Engineer: The surface this nanobody covers is an acidic patch of loops and helices on the actinorhodin polyketide synthase acyl carrier protein from Actinoplanes.

Target: MTTFTMEDLGAVLKDAAGAPETGAWNDDVLDLPFYELGYDSLALLEVSARIGRQFKIAIPDDAVVEMKTPRIAVEYINARITGA

Starting nanobody: QVQLVESGGGLVQAGGSLRLSCAASGSIFPLDFMGWYRQAPGKQREVVATSYLDEKDHYADSVKGRFTISRDNDKNTVDLQMNNLKPEDTADYYCRASEKISDNQILRYWGQGTQVTVSS

The two are predicted to dock like this:
Amino acid sequence: MTTFTMEDLGAVLKDAAGAPETGAWNDDVLDLPFYELGYDSLALLEVSARIGRQFKIAIPDDAVVEMKTPRIAVEYINARITGA
Amino acid sequence: QVQLVESGGGLVQAGGSLRLSCAASGSIFPLDFMGWYRQAPGKQREVVATSYLDEKDHYADSVKGRFTISRDNDKNTVDLQMNNLKPEDTADYYCRASEKISDNQILRYWGQGTQVTVSS
């Protein structure tokens, strides 16, 4: 059971940086790089900061660099939530 | 400057096949990403199939087993073989490519699209 979902990520991304440049947000884009979807590192830092505040977890800036795809981001965030 | 030119669209009956092709000009190196997206009338554009250097090809769930992406890095082309076509596959199909210049500079390209109409 996950506590952070692809839908949750999409909502934070849309609010912080806008909808993906490519179009639809769903499980078909799980393994596409964020830069392909139109998000730069500044957007990811902002999104990560928001998620960290909302879920009371630490997401270091160097961990954000490693979140290449939505799948990796969702997995990282869930691991931090459950490993608290 | 990269330019993408699609070809191969058309009208086909359900159950039929089409092969789309996209040629990229203007780059002497293989592009980091080449892939296909589609947009049906009244719907959001959606990913169909992607090819990323040194990674496994990916497919939207609705096309798995029916569509095959193939890439020729020497020619900077990407093809989409579409088999067992369904009316739901009717859309404008767009080639997309990306070129990573640096960690903070990624160039992204769209083709003008090729229309696929699948009649029932």

Analyst: The structures and binding outcomes are all computed, and none has been measured. Numbering is sequential along each chain, with no antibody scheme. The target presents charged Glu21, Asp28 and Glu36 alongside hydrophobic Leu32, Pro33 and Tyr35, and the binder meets them with both CDR and framework residues.

Engineer: How does the R96W mutant stack up against the starting design?

Analyst: Far behind it in predicted binding. The binder's Arg96, in CDR3, forms salt bridges with the target's Glu21 and Glu36, hydrogen-bonds to the Glu36 backbone and rests against Thr22. With tryptophan, no reliable binding pose emerges. A bulky, neutral ring presumably cannot replace a positive charge between two carboxylates.

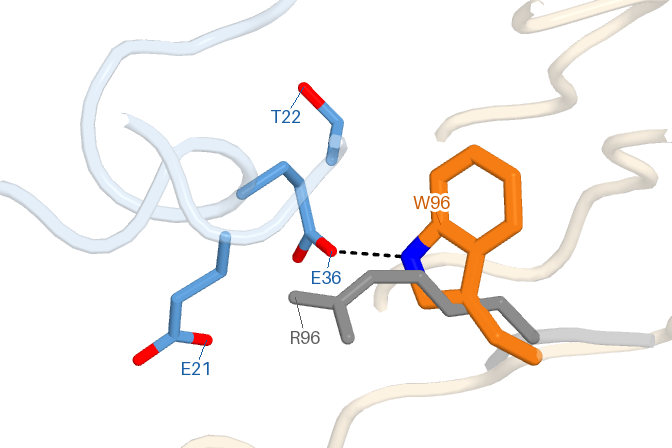
R96W near the target's Glu21, Thr22 and Glu36, with the old side chain gray, the new one orange and target residues blue. These views use one predicted model apiece and draw its polar contacts as dashes; the description keeps to bonds found in a majority of the models.

Engineer: With H58R and R96Q, is binding tightened or loosened?

Analyst: Loosened, by the look of the prediction. In CDR2, Arg58 reaches the target's Asp31, where histidine had no stable contact, but Gln96 only grazes Glu36. The binder's Tyr37 and Trp110 also lose hydrogen bonds, though its Arg108 pairs with the target's Glu21. Losing Arg96's bridges is the likely cause, but the substitutions come together.

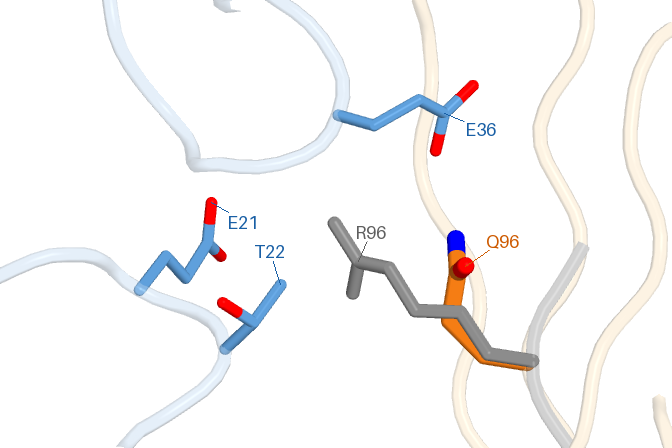
R96Q with the target's Glu21, Thr22 and Glu36.

Engineer: Do Y52F and S98T leave affinity intact?

Analyst: Predicted affinity actually increases, making this the working design. In CDR2, Tyr52 lay against the target's Pro33, and phenylalanine reaches Leu32 as well. In CDR3, Thr98 keeps serine's hydrogen bond to the target's Glu36 and adds contact with Tyr35. Both plausibly improve nonpolar packing, so neither gets sole credit.

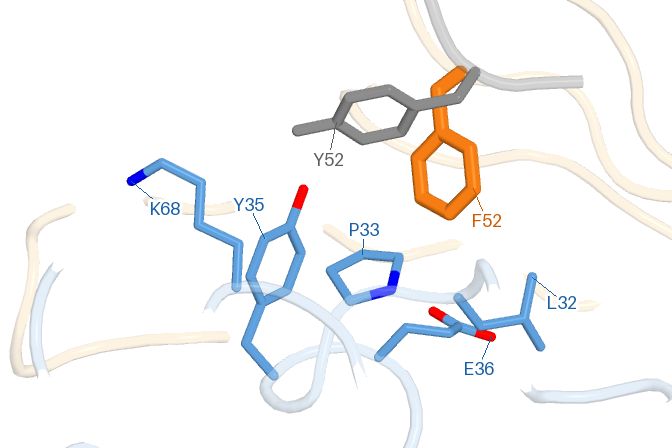
Y52F among the target's Leu32, Pro33, Tyr35 and Glu36.

Engineer: If we swap in N104T, does the binder hold on any differently?

Analyst: Not really; the modelled hold is as before. Neither asparagine nor threonine makes lasting target contact from this CDR3 position, and the working design keeps Asn104.

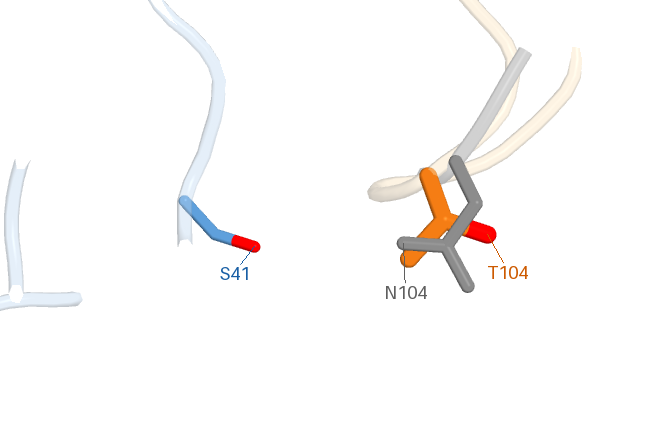
N104T and the target's Ser41.

Engineer: Is the combination of K100L and Q105N deleterious to binding?

Analyst: No, it is predicted to be neutral, and neither is kept. In CDR3, Leu100 settles against the target's Tyr35, which lysine did not steadily reach, without evident benefit. Position 105 has no stable contact either way.

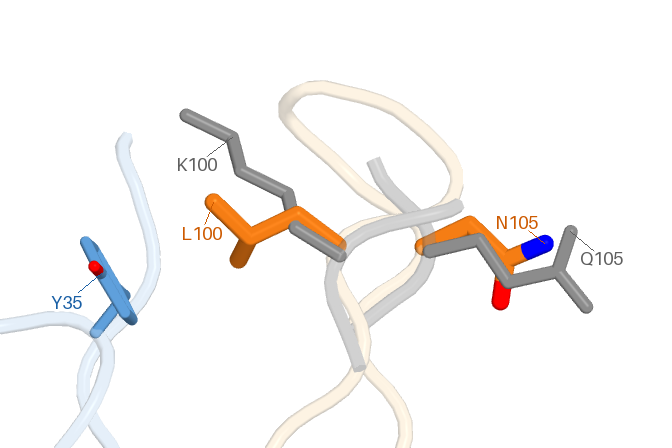
K100L and Q105N, shown with the target's Tyr35.

Engineer: How does F33S compare with the working design?

Analyst: It comes out ahead in predicted binding and joins Y52F and S98T in the working design. In CDR1, Phe33 pressed against the target's Glu36. Serine hydrogen-bonds to it instead, and a hydroxyl probably suits that carboxylate better than a nonpolar ring.

The interface also shifts. The binder's His58 now engages the target's Leu32 and Asp28 backbone, and its Ile106 reaches Asp40. Meanwhile, its Thr50 leaves Leu32, Thr98 gives up its bond to Glu36, and Arg96 loses packing there while keeping the salt bridge.

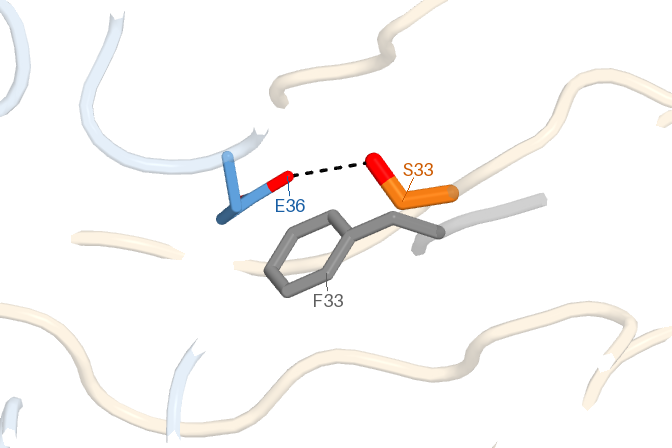
F33S beside the target's Glu36.

Engineer: Does T98K tighten binding or loosen it?

Analyst: It loosens it greatly, according to the prediction. The binder's Thr98 sits against the target's Tyr35, and lysine leaves no trustworthy pose. Positive charge might seem attractive on an acidic surface, but the long side chain probably does not fit where serine and threonine do.

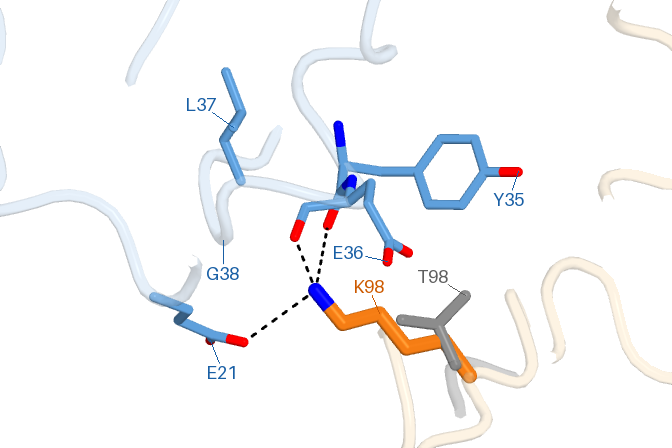
T98K near the target's Glu21, Tyr35, Glu36, Leu37 and Gly38.

Engineer: Does affinity survive T50Y with R108T?

Analyst: No, predicted affinity drops sharply. In CDR2, Thr50 only brushes the target's Glu36, while tyrosine leans on it. In CDR3, shortening Arg108 to threonine nearly removes its contact with the target's Glu21. The binder's Trp110 loses Glu21 too, and its Ile106 leaves Asp40, although Thr98 regains its hydrogen bond. Crowding, lost charge or both could be responsible.

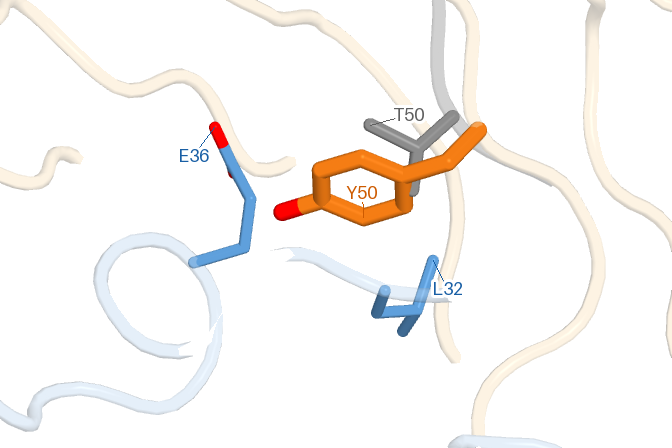
T50Y with the target's Leu32 and Glu36.

Engineer: If we swap in K100L and N104T together, does the hold change?

Analyst: Not appreciably in the model, so neither is adopted. The binder's Lys100 now lies against the target's Tyr35, and leucine simply does the same. Thr104 meets the target's Leu42, where asparagine skimmed Asp40, Ser41 and Leu42.

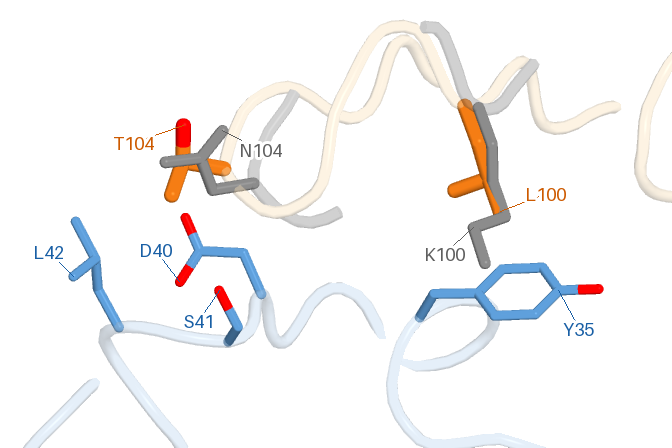
N104T and K100L with the target's Tyr35, Asp40, Ser41 and Leu42.

Engineer: Is K56S with K100L harmful to binding?

Analyst: No, the computed effect is neutral, and the working design stands. Position 56 in CDR2 has no settled target contact as lysine or serine. Leu100 again preserves contact with the target's Tyr35, suggesting that lysine's charge matters little there.

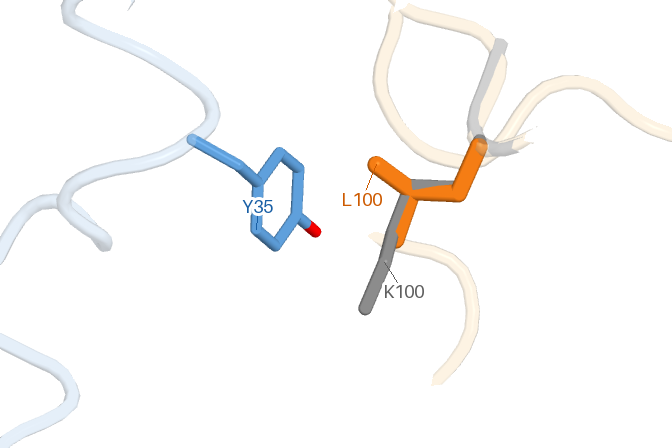
K100L beside the target's Tyr35.

Engineer: How does the mutant with S33V and T98S stack up?

Analyst: Behind the working design in predicted binding. Val33 cannot make serine's hydrogen bond to the target's Glu36 and meets Tyr35 instead. Ser98 makes the opposite trade, leaving Tyr35 to bond with Glu36. The binder's Phe52 also loses Leu32 and Glu36, and new contacts from its Thr50 and Arg108 apparently fail to compensate. Which substitution costs more is unresolved.

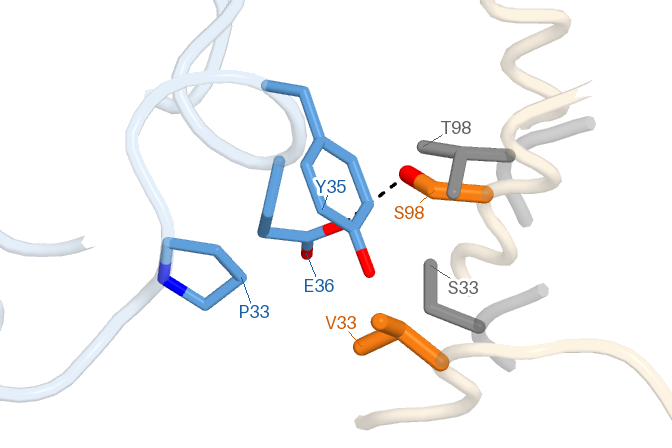
T98S and S33V with the target's Pro33, Tyr35 and Glu36.

Engineer: With D32S and N104H, is binding tighter or looser?

Analyst: Seemingly neither in the prediction, so both are left out. In CDR1, Ser32 rests on the target's Tyr35, which aspartate scarcely reached. His104 goes beyond asparagine's glancing contacts, bonding to the target's Ser41 and meeting Leu42. These additions do not explain the unchanged outcome.

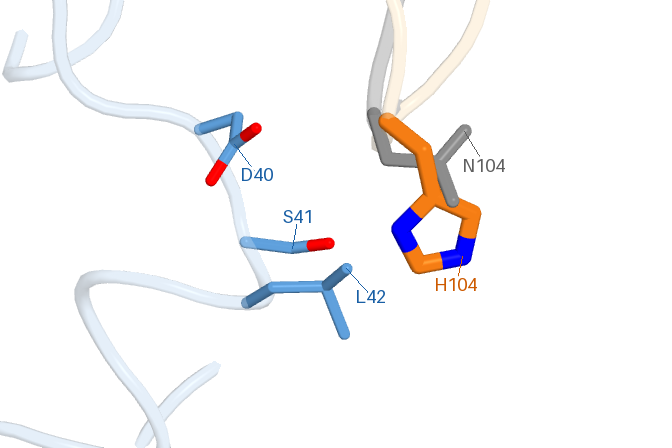
N104H near the target's Asp40, Ser41 and Leu42.

Engineer: Do F52Y and R96H leave affinity intact?

Analyst: No, modelled affinity drops. Compared with phenylalanine, Tyr52 gains a hydrogen bond to the target's Glu36 but loses Leu32 and Tyr35. His96 touches Glu36 without either of arginine's salt bridges, and the binder's Trp110 lets go of Glu21. Every replacement of Arg96 has come with a setback, which points to its charge and reach, though F52Y may contribute.

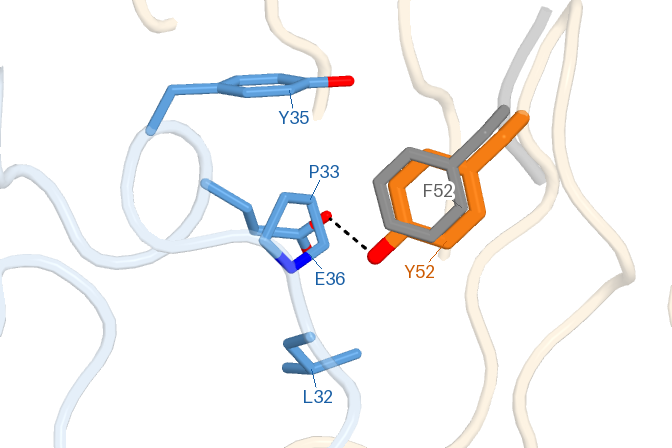
F52Y among the target's Leu32, Pro33, Tyr35 and Glu36.

Engineer: If we swap in T50Y and K100N, does the binder hold on differently?

Analyst: Yes, it is predicted to lose much of its hold. Unlike threonine, Tyr50 bonds to the target's Asp31 and Leu32 backbones and lies against Leu32. Asn100 retains little of lysine's contact with the target's Tyr35. The binder's His58 loses its bond to Asp28, and its Ile106 and Trp110 lose packing, despite gains by Thr98 and Arg108. Both T50Y mutants fare badly, suggesting that the ring disturbs neighbouring contacts, but it never appears alone.

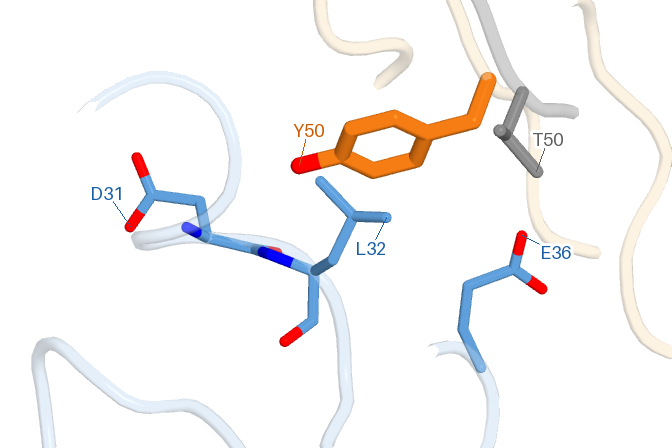
T50Y with the target's Asp31, Leu32 and Glu36.

Engineer: Is D103N deleterious?

Analyst: No, it is expected to be neutral for binding and is not kept. In CDR3, Asp103 only skirts the target's Asp40 and Ser41. With asparagine, the binder's backbone hydrogen-bonds to Ser41, but this edge of the site seems to offer little reward.

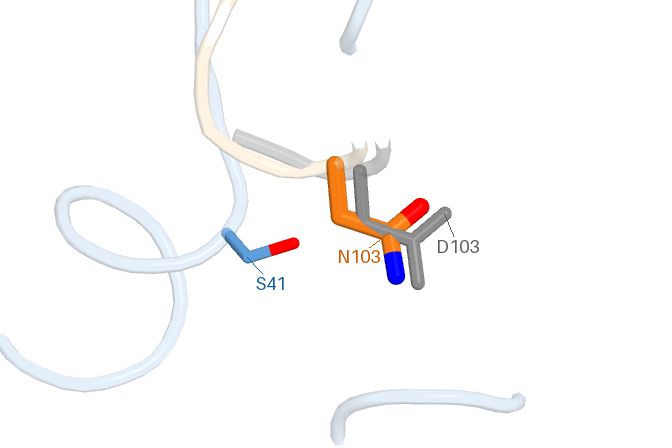
D103N beside the target's Ser41.

Engineer: How does F52M stack up against the working design?

Analyst: Roughly level in predicted binding, so Phe52 stays. Methionine keeps contact with the target's Leu32 and Pro33 while giving up Tyr35 and Glu36. This suggests that nonpolar cover over the first pair matters more than an aromatic ring.

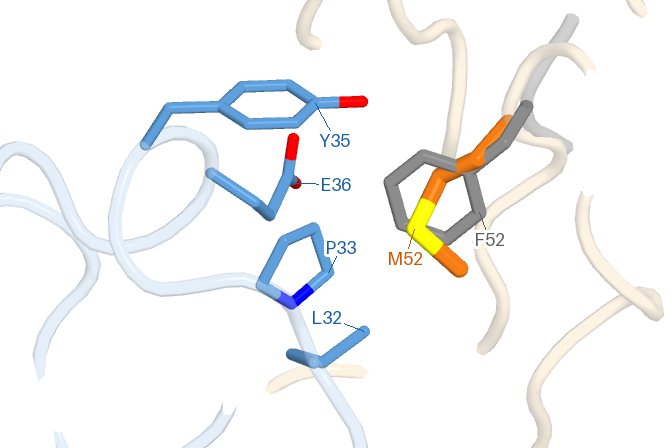
F52M with the target's Leu32, Pro33, Tyr35 and Glu36.

Engineer: Which design is best overall, and what does this target want?

Analyst: The best carries F33S, Y52F and S98T. Its interface is confidently modelled, and it is predicted to bind far better than the starting design.

Best design: QVQLVESGGGLVQAGGSLRLSCAASGSIFPLDSMGWYRQAPGKQREVVATSFLDEKDHYADSVKGRFTISRDNDKNTVDLQMNNLKPEDTADYYCRATEKISDNQILRYWGQGTQVTVSS

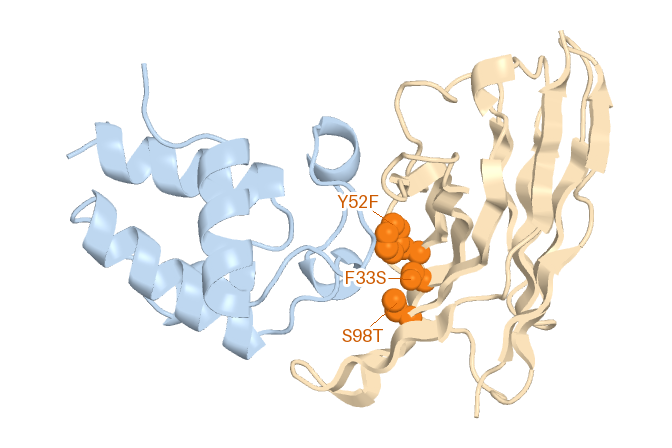
The whole final complex, with the target pale blue, the binder pale orange and the side chains at 33, 52 and 98 as orange spheres.

Analyst: The predictions favor arginine at binder position 96, bridging the target's Glu21 and Glu36, and a small hydrogen-bond donor at 33 facing Glu36. They favor nonpolar phenylalanine or methionine at 52 over the target's Leu32 and Pro33, and compact threonine at 98 against Tyr35. The binder's framework residues Tyr37, Arg45, Val47 and Trp110 also support the interface, though they were never varied.

The predictions argue against replacing Arg96, putting lysine at 98 and, less certainly, putting tyrosine at 50. Leucine at 100 and the substitutions at 32, 56 and 103 to 105 make little computed difference, even when they add contacts.